# A nanobody at the surface of a clostridial DUF3783 protein

The starting design was a nanobody (VHH) set against helices, loops and a short strand of a DUF3783 domain-containing protein from Clostridia. All structures and binding outcomes here were computed from modelled interfaces, not measured.

Target sequence: MGKKVLLYEFKGIRLGQVHKALEKLPFEIRVVERQEYWMTLGYLAGLEGSPALGKRYDGPGMEQEMVVFAGFVGDDIDKTLKAFRENGLAGVGLKAVLTETNKNWNSLQLFEELKKEHAQMHGK

Starting nanobody: QLQLVESGGGLVQAGGSLRLSCTASGSTVYMGWFRQGPGKEREFVAYILVDSGSTYYADSVKGRFTISRDNAKNTLYLQMNSLKSEDTAVYYCAAHGLVITDDPVWGKGTRVTVSS

Predicted starting complex, target first:
């Protein structure tokens, strides 16, 4: 299974920073387009058996950057977090790994759940 | 707030076995073990994805260590067999919830000493 990094709402210089951060790591980068937000995360990550089913999304974009790590093993998370810190990306708050549970969610569902957990971690 | 409590460290002869435990006070998606040997940086040992049970190991421990989890007790285990002197370290439990942050939740650590 390939290692992928799904990127949401990174624009211009910020997208360039991610490419630089990950350039020496064996990860495939996929920029998820807004019209794809209804597709399952498993499909976007290229998991076999995940359907390519979903409506085109015509609503607004997300209000902040999000990253999904798929197929990560060993110290991949630690190496990626270090690379992000070294490349000006420490402020990206919404990061998740693809799981057996969330592979069946769409990107908007994940975004809302990450925002809830992130807010709880920082107190209201 | 998520908290982790380790136990099970101690002194053991080379070739021996030891089991570490880590109990989490809240929901986790990703749990793992790290260790820091004398004069060394903290290094990855093993992790488990909570809902799939998929496990991953550092090469230095593969075949000797087994990570597992008791979902009902929200407790992570590390079974360490065929221990070597280079396994001497403080072992730390680490966990993430749904959000992966730069700084996982860490336990306080449990000390393992392997003597010859």

Numbering runs sequentially along each chain, not by an antibody scheme. The binder's third hypervariable loop, CDR3, laid Leu98, Val99 and Thr101 along the target helix spanning Leu110 to His122, while its Ile100 met the target strand at Lys95 to Val97. Binder Asp51, in CDR2, engaged the target loop around Thr99. Binder Tyr30, Tyr47 and Tyr56 rested against the target stretch from Val73 to Ile77.

## The framework edge and CDR3

Changing binder tyrosine 47 to leucine left the ranking about the same. Both side chains lay against target Gly74, suggesting that this framework contact did not need an aromatic ring. The starting design remained the current lead.

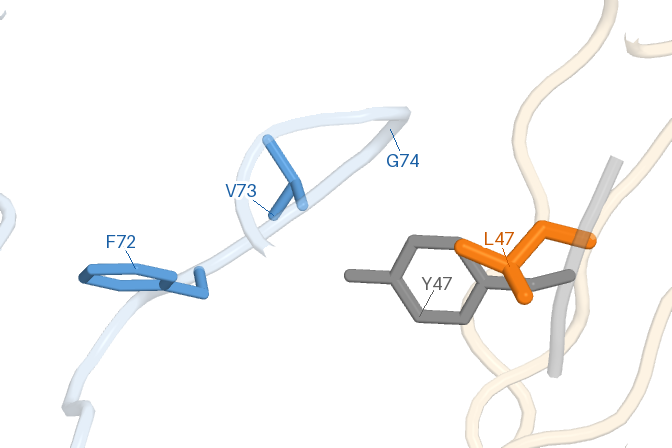
Tyrosine 47 (gray) to leucine (orange), with target Phe72, Val73 and Gly74 in blue. Each close-up shows one of several predicted models, with close polar atoms joined by dashes; a bond that most other predictions lack is treated as absent in the text.

The variant with leucine 98 changed to tyrosine ranked lower. Leucine had nestled among target Trp105, Leu110, Glu113 and Leu114, its backbone hydrogen-bonded to Glu117. The variant could not be placed reliably, so crowding by the larger ring was only a possible cause.

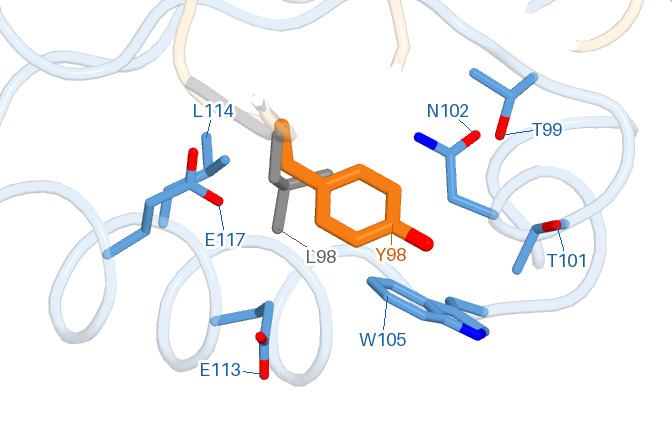
Leucine 98 to tyrosine, near target Trp105, Glu113, Leu114 and Glu117.

Editing binder threonine 101 to isoleucine was predicted to destabilize the complex. Threonine had touched target Met121, and no dependable arrangement emerged for its replacement. Because isoleucine is also branched but lacks the hydroxyl, the position may have preferred a polar group.

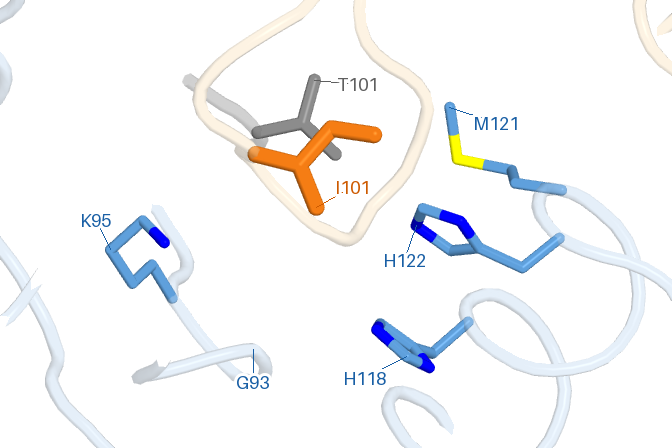
Binder threonine 101 to isoleucine, beside target His118, Met121 and His122.

## CDR2 and the target's strand and adjoining loop

With aspartate 51 changed to asparagine, computed binding went down. Aspartate had contacted target Thr99 and Glu100 and hydrogen-bonded to the side chain and backbone of target Thr101. The variant's geometry was uncertain, but the two residues are so alike in shape that the loss pointed to the carboxylate's charge or its strength as a hydrogen-bond acceptor.

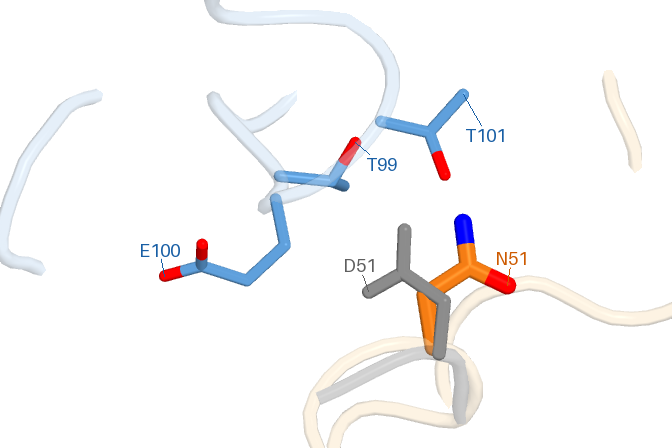
Aspartate 51 to asparagine, superimposed on the earlier pose, with target Thr99, Glu100 and Thr101.

The edit of leucine 49 to aspartate was far inferior by the score. This leucine, at the start of CDR2, had no persistent target contact, and the variant had no trustworthy placement, so contacts did not explain the result. The new charge might have been partly buried or disturbed the loop.

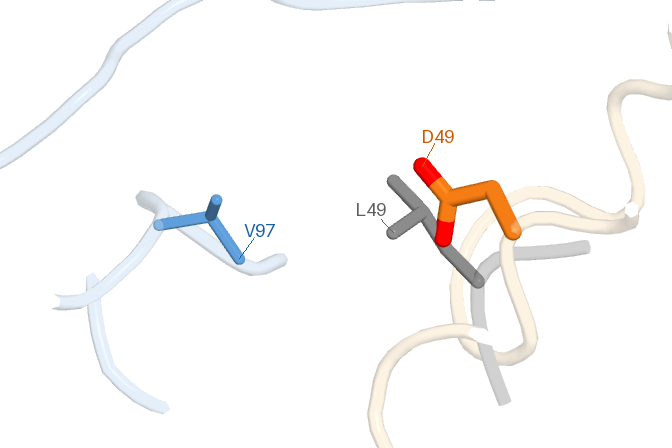
Leucine 49 to aspartate, with target Val97.

Isoleucine 100 to leucine was predicted to be tolerated, without a clear gain. Leucine kept the contacts with target Lys95, Ala96 and Val97 and the main-chain hydrogen bond to Lys95, while trading target Leu81 for Phe69. The site seemed to accept either shape of aliphatic side chain.

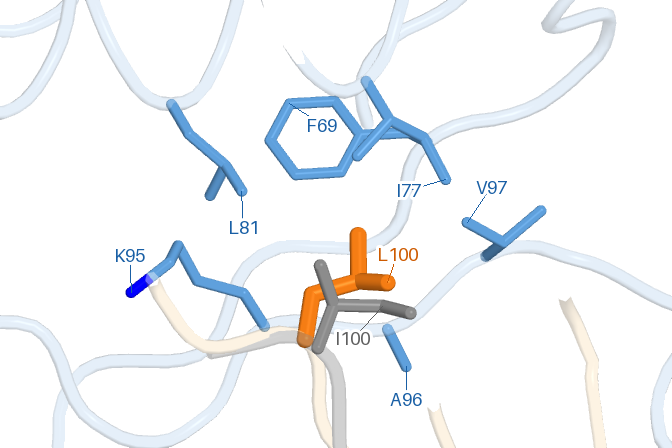
Isoleucine 100 to leucine, among target Phe69, Leu81, Lys95, Ala96 and Val97.

Changing aspartate 51 to proline was predicted to be damaging. Proline has no side-chain acceptor to replace aspartate's hydrogen bonds with target Thr101, and it constrains the backbone. Either could have mattered, but the model was too uncertain to say.

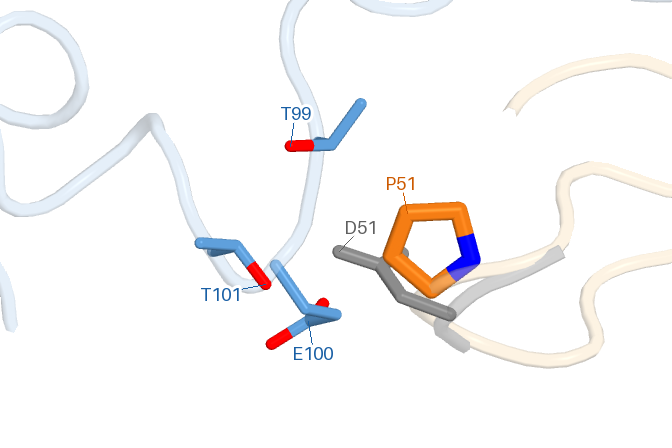
Aspartate 51 to proline, superimposed on the earlier pose, with target Thr99, Glu100 and Thr101.

## CDR3 along the C-terminal helix

Valine 99 to aspartate left computed binding essentially unchanged. Aspartate retained valine's contacts with target Leu114, Glu117 and His118, including the backbone bond to Glu117, and added a hydrogen bond to His118. Binder positions 99 and 101 both lost target Met121, while binder Leu98 gained target Ala96 and binder Ile100 gained target Phe69 and Ile77. These changes may have cancelled, and the edit was not kept.

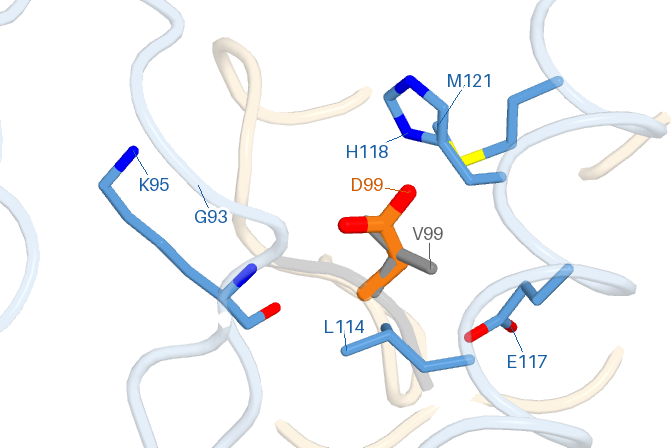
Valine 99 to aspartate, facing target Leu114, Glu117, His118 and Met121.

Editing binder threonine 101 to glutamate was predicted to stabilize the complex. Glutamate still touched target Met121 and reached His122 with a hydrogen bond. The backbone of binder Asp102 also bonded to target Arg85, although binder Val99 lost its contact with Met121. A long side chain with a polar tip apparently offered what isoleucine could not. This variant became the current lead.

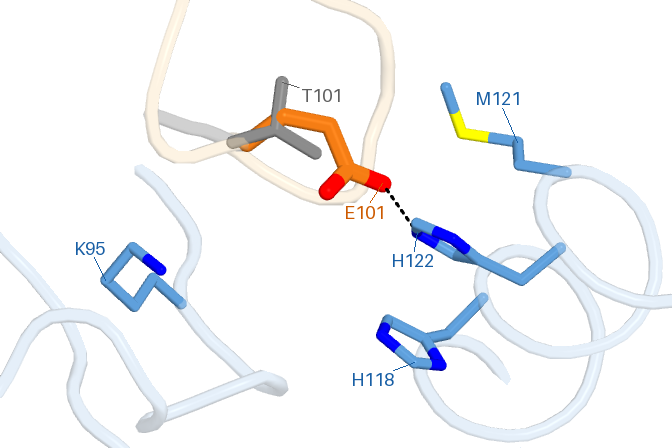
Binder threonine 101 to glutamate, beside target Lys95, His118, Met121 and His122.

## The CDR1 and CDR2 contacts

On the Glu101 background, tyrosine 30 to histidine ranked lower. The CDR1 tyrosine had rested on target Ile77, whereas histidine only grazed Ile77 and Val97. The smaller ring probably fell short of the surface, and a contact gained between binder Leu98 and target Trp105 did not compensate.

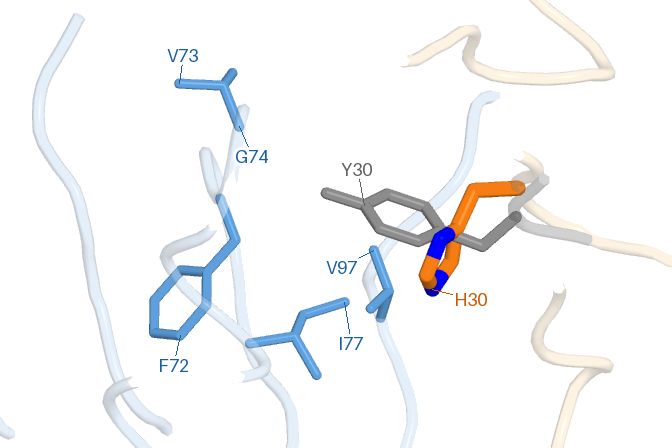
Tyrosine 30 to histidine, near target Gly74, Ile77 and Val97.

When aspartate 51 was changed to lysine, computed binding fell sharply. In the current lead, aspartate hydrogen-bonded to the side chains of target Thr99 and Thr101 and the backbone of target Glu100 and Thr101. No reliable pose was found for lysine, whose long, positive side chain would be expected to fit poorly where a compact acceptor had sat.

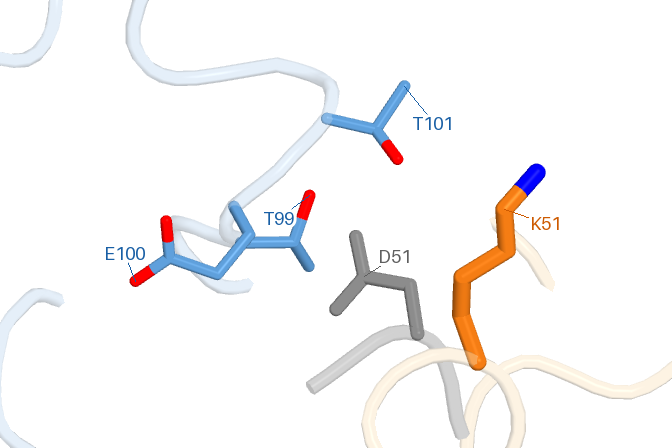
Aspartate 51 to lysine, with target Thr99, Glu100 and Thr101.

Aspartate 51 to asparagine, now tried alongside Glu101, ranked far below the current lead. Its placement was again unresolved. Losing on both backgrounds strengthened the inference that an amide could not replace the carboxylate among this target loop's hydrogen bonds.

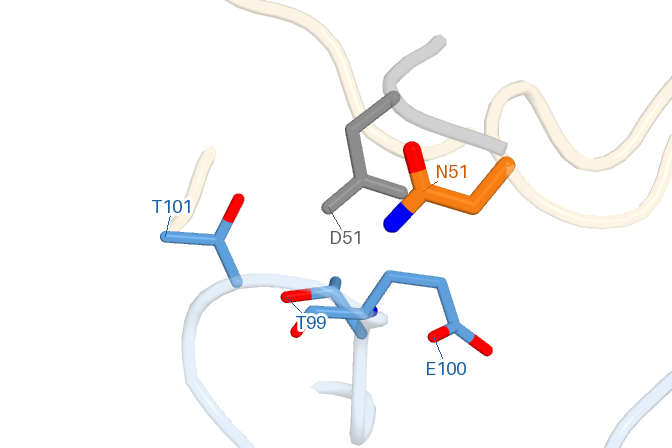
Aspartate 51 to asparagine, beside target Thr99, Glu100 and Thr101.

The edit of tyrosine 30 to arginine was far superior by the score. Arginine preserved the contact with target Ile77 and added a salt bridge to Asp78. Its long stem and charged tip plausibly suited these adjacent nonpolar and acidic residues in a way the shorter histidine had not.

The surroundings shifted too. Binder Val29 gained target Thr99, and binder Tyr56 gained target Gly74 and Asp75. Binder Phe34 left target Asp78, while binder Phe44 and Tyr47 left target Gly74. The variant, carrying Arg30 and Glu101, became the current lead.

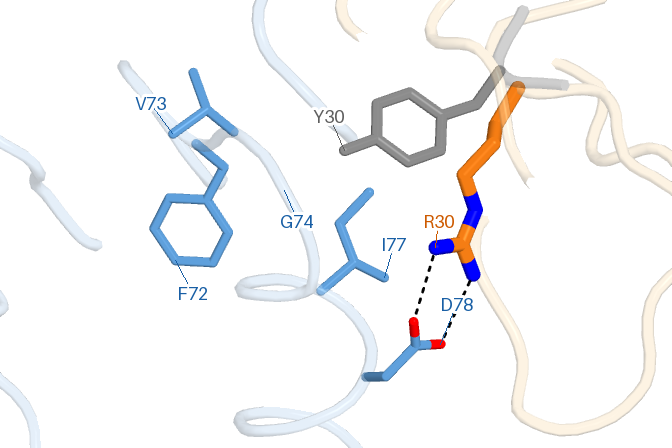
Tyrosine 30 to arginine, near target Gly74, Ile77 and Asp78.

## CDR3 between helix and strand

Leucine 98 to aspartate ranked about level with the current lead and was not retained. The backbone bond to target Glu117 survived, but packing against target Trp105, Leu110, Glu113 and Leu114 vanished, and the new carboxylate lay near the like charge of Glu117. Binder Glu101 gained contact with target Met121. The contacts did not readily explain this tolerance, though the tyrosine result suggested that size mattered more here than hydrophobicity.

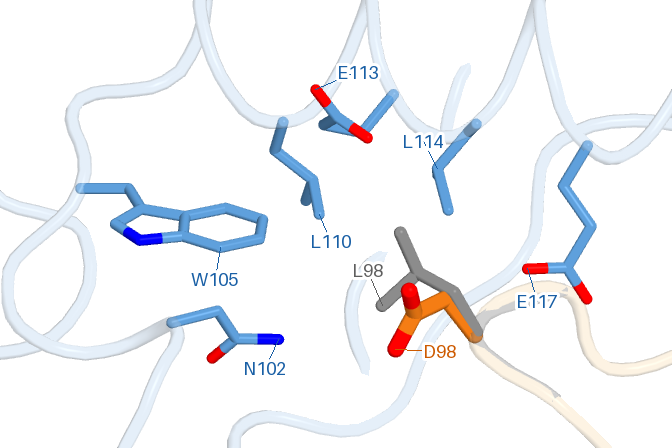
Leucine 98 to aspartate, among target Trp105, Leu110, Glu113, Leu114 and Glu117.

Glycine 97 to leucine was predicted to be roughly neutral, and the current lead stood. Leucine settled against target Glu117, which glycine had scarcely reached. That gain may have been offset, since binder Val99 lost target Met121, binder Ile100 lost a backbone hydrogen bond to target Lys95, and binder Glu101 lost its bond to target His118.

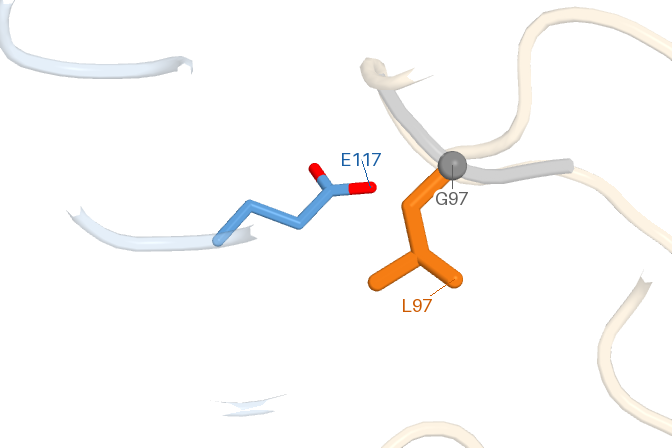
Glycine 97 to leucine, beside target Glu117.

Changing isoleucine 100 to aspartate was predicted to destabilize the complex severely. Isoleucine had fitted against target Leu81, Lys95, Ala96 and Val97, with its backbone bonded to Lys95. The variant had no convincing pose. Given that leucine was tolerated, the likely cost was putting a charge into a largely nonpolar site.

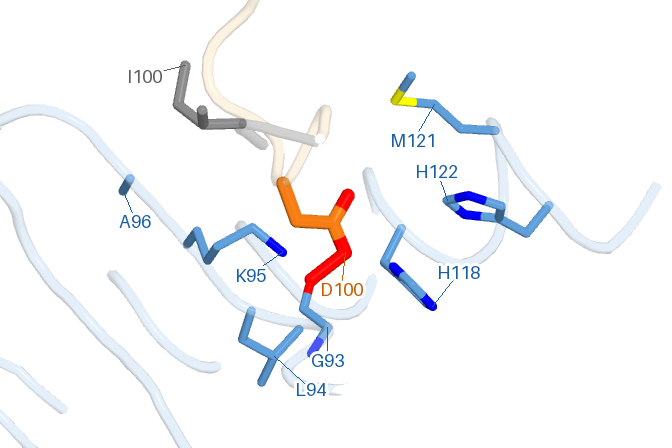
Isoleucine 100 to aspartate, with target Gly93, Leu94, Lys95, Ala96 and Met121.

## The interface as a whole

The best design combined threonine 101 to glutamate with tyrosine 30 to arginine. It ranked far above the start, and its interface was predicted with confidence.

Final nanobody: QLQLVESGGGLVQAGGSLRLSCTASGSTVRMGWFRQGPGKEREFVAYILVDSGSTYYADSVKGRFTISRDNAKNTLYLQMNSLKSEDTAVYYCAAHGLVIEDDPVWGKGTRVTVSS

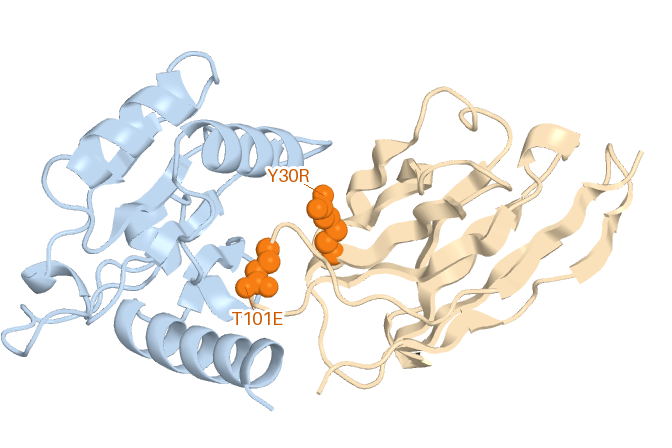
The final complex, with the target pale blue, the binder pale orange and the edited side chains, Arg30 and Glu101, as orange spheres.

The predictions favored a nonpolar anchor surrounded by well-placed charges. Binder position 100 called for an aliphatic side chain, isoleucine or leucine, against the target strand. Position 51 did best with aspartate facing target Thr99 and Glu100. Position 30 favored arginine, spanning target Ile77 and Asp78, and position 101 favored glutamate, reaching target His118 and His122. Binder Asp102 also formed a salt bridge with target Arg85, although no edit tested it.

Binder positions 47, 97, 98 and 99 each accepted a substitution without clear benefit. The predictions argued against aspartate at 49 or 100, a bulky ring at 98, histidine at 30, isoleucine at 101, and every replacement tried for Asp51, even the similarly shaped asparagine.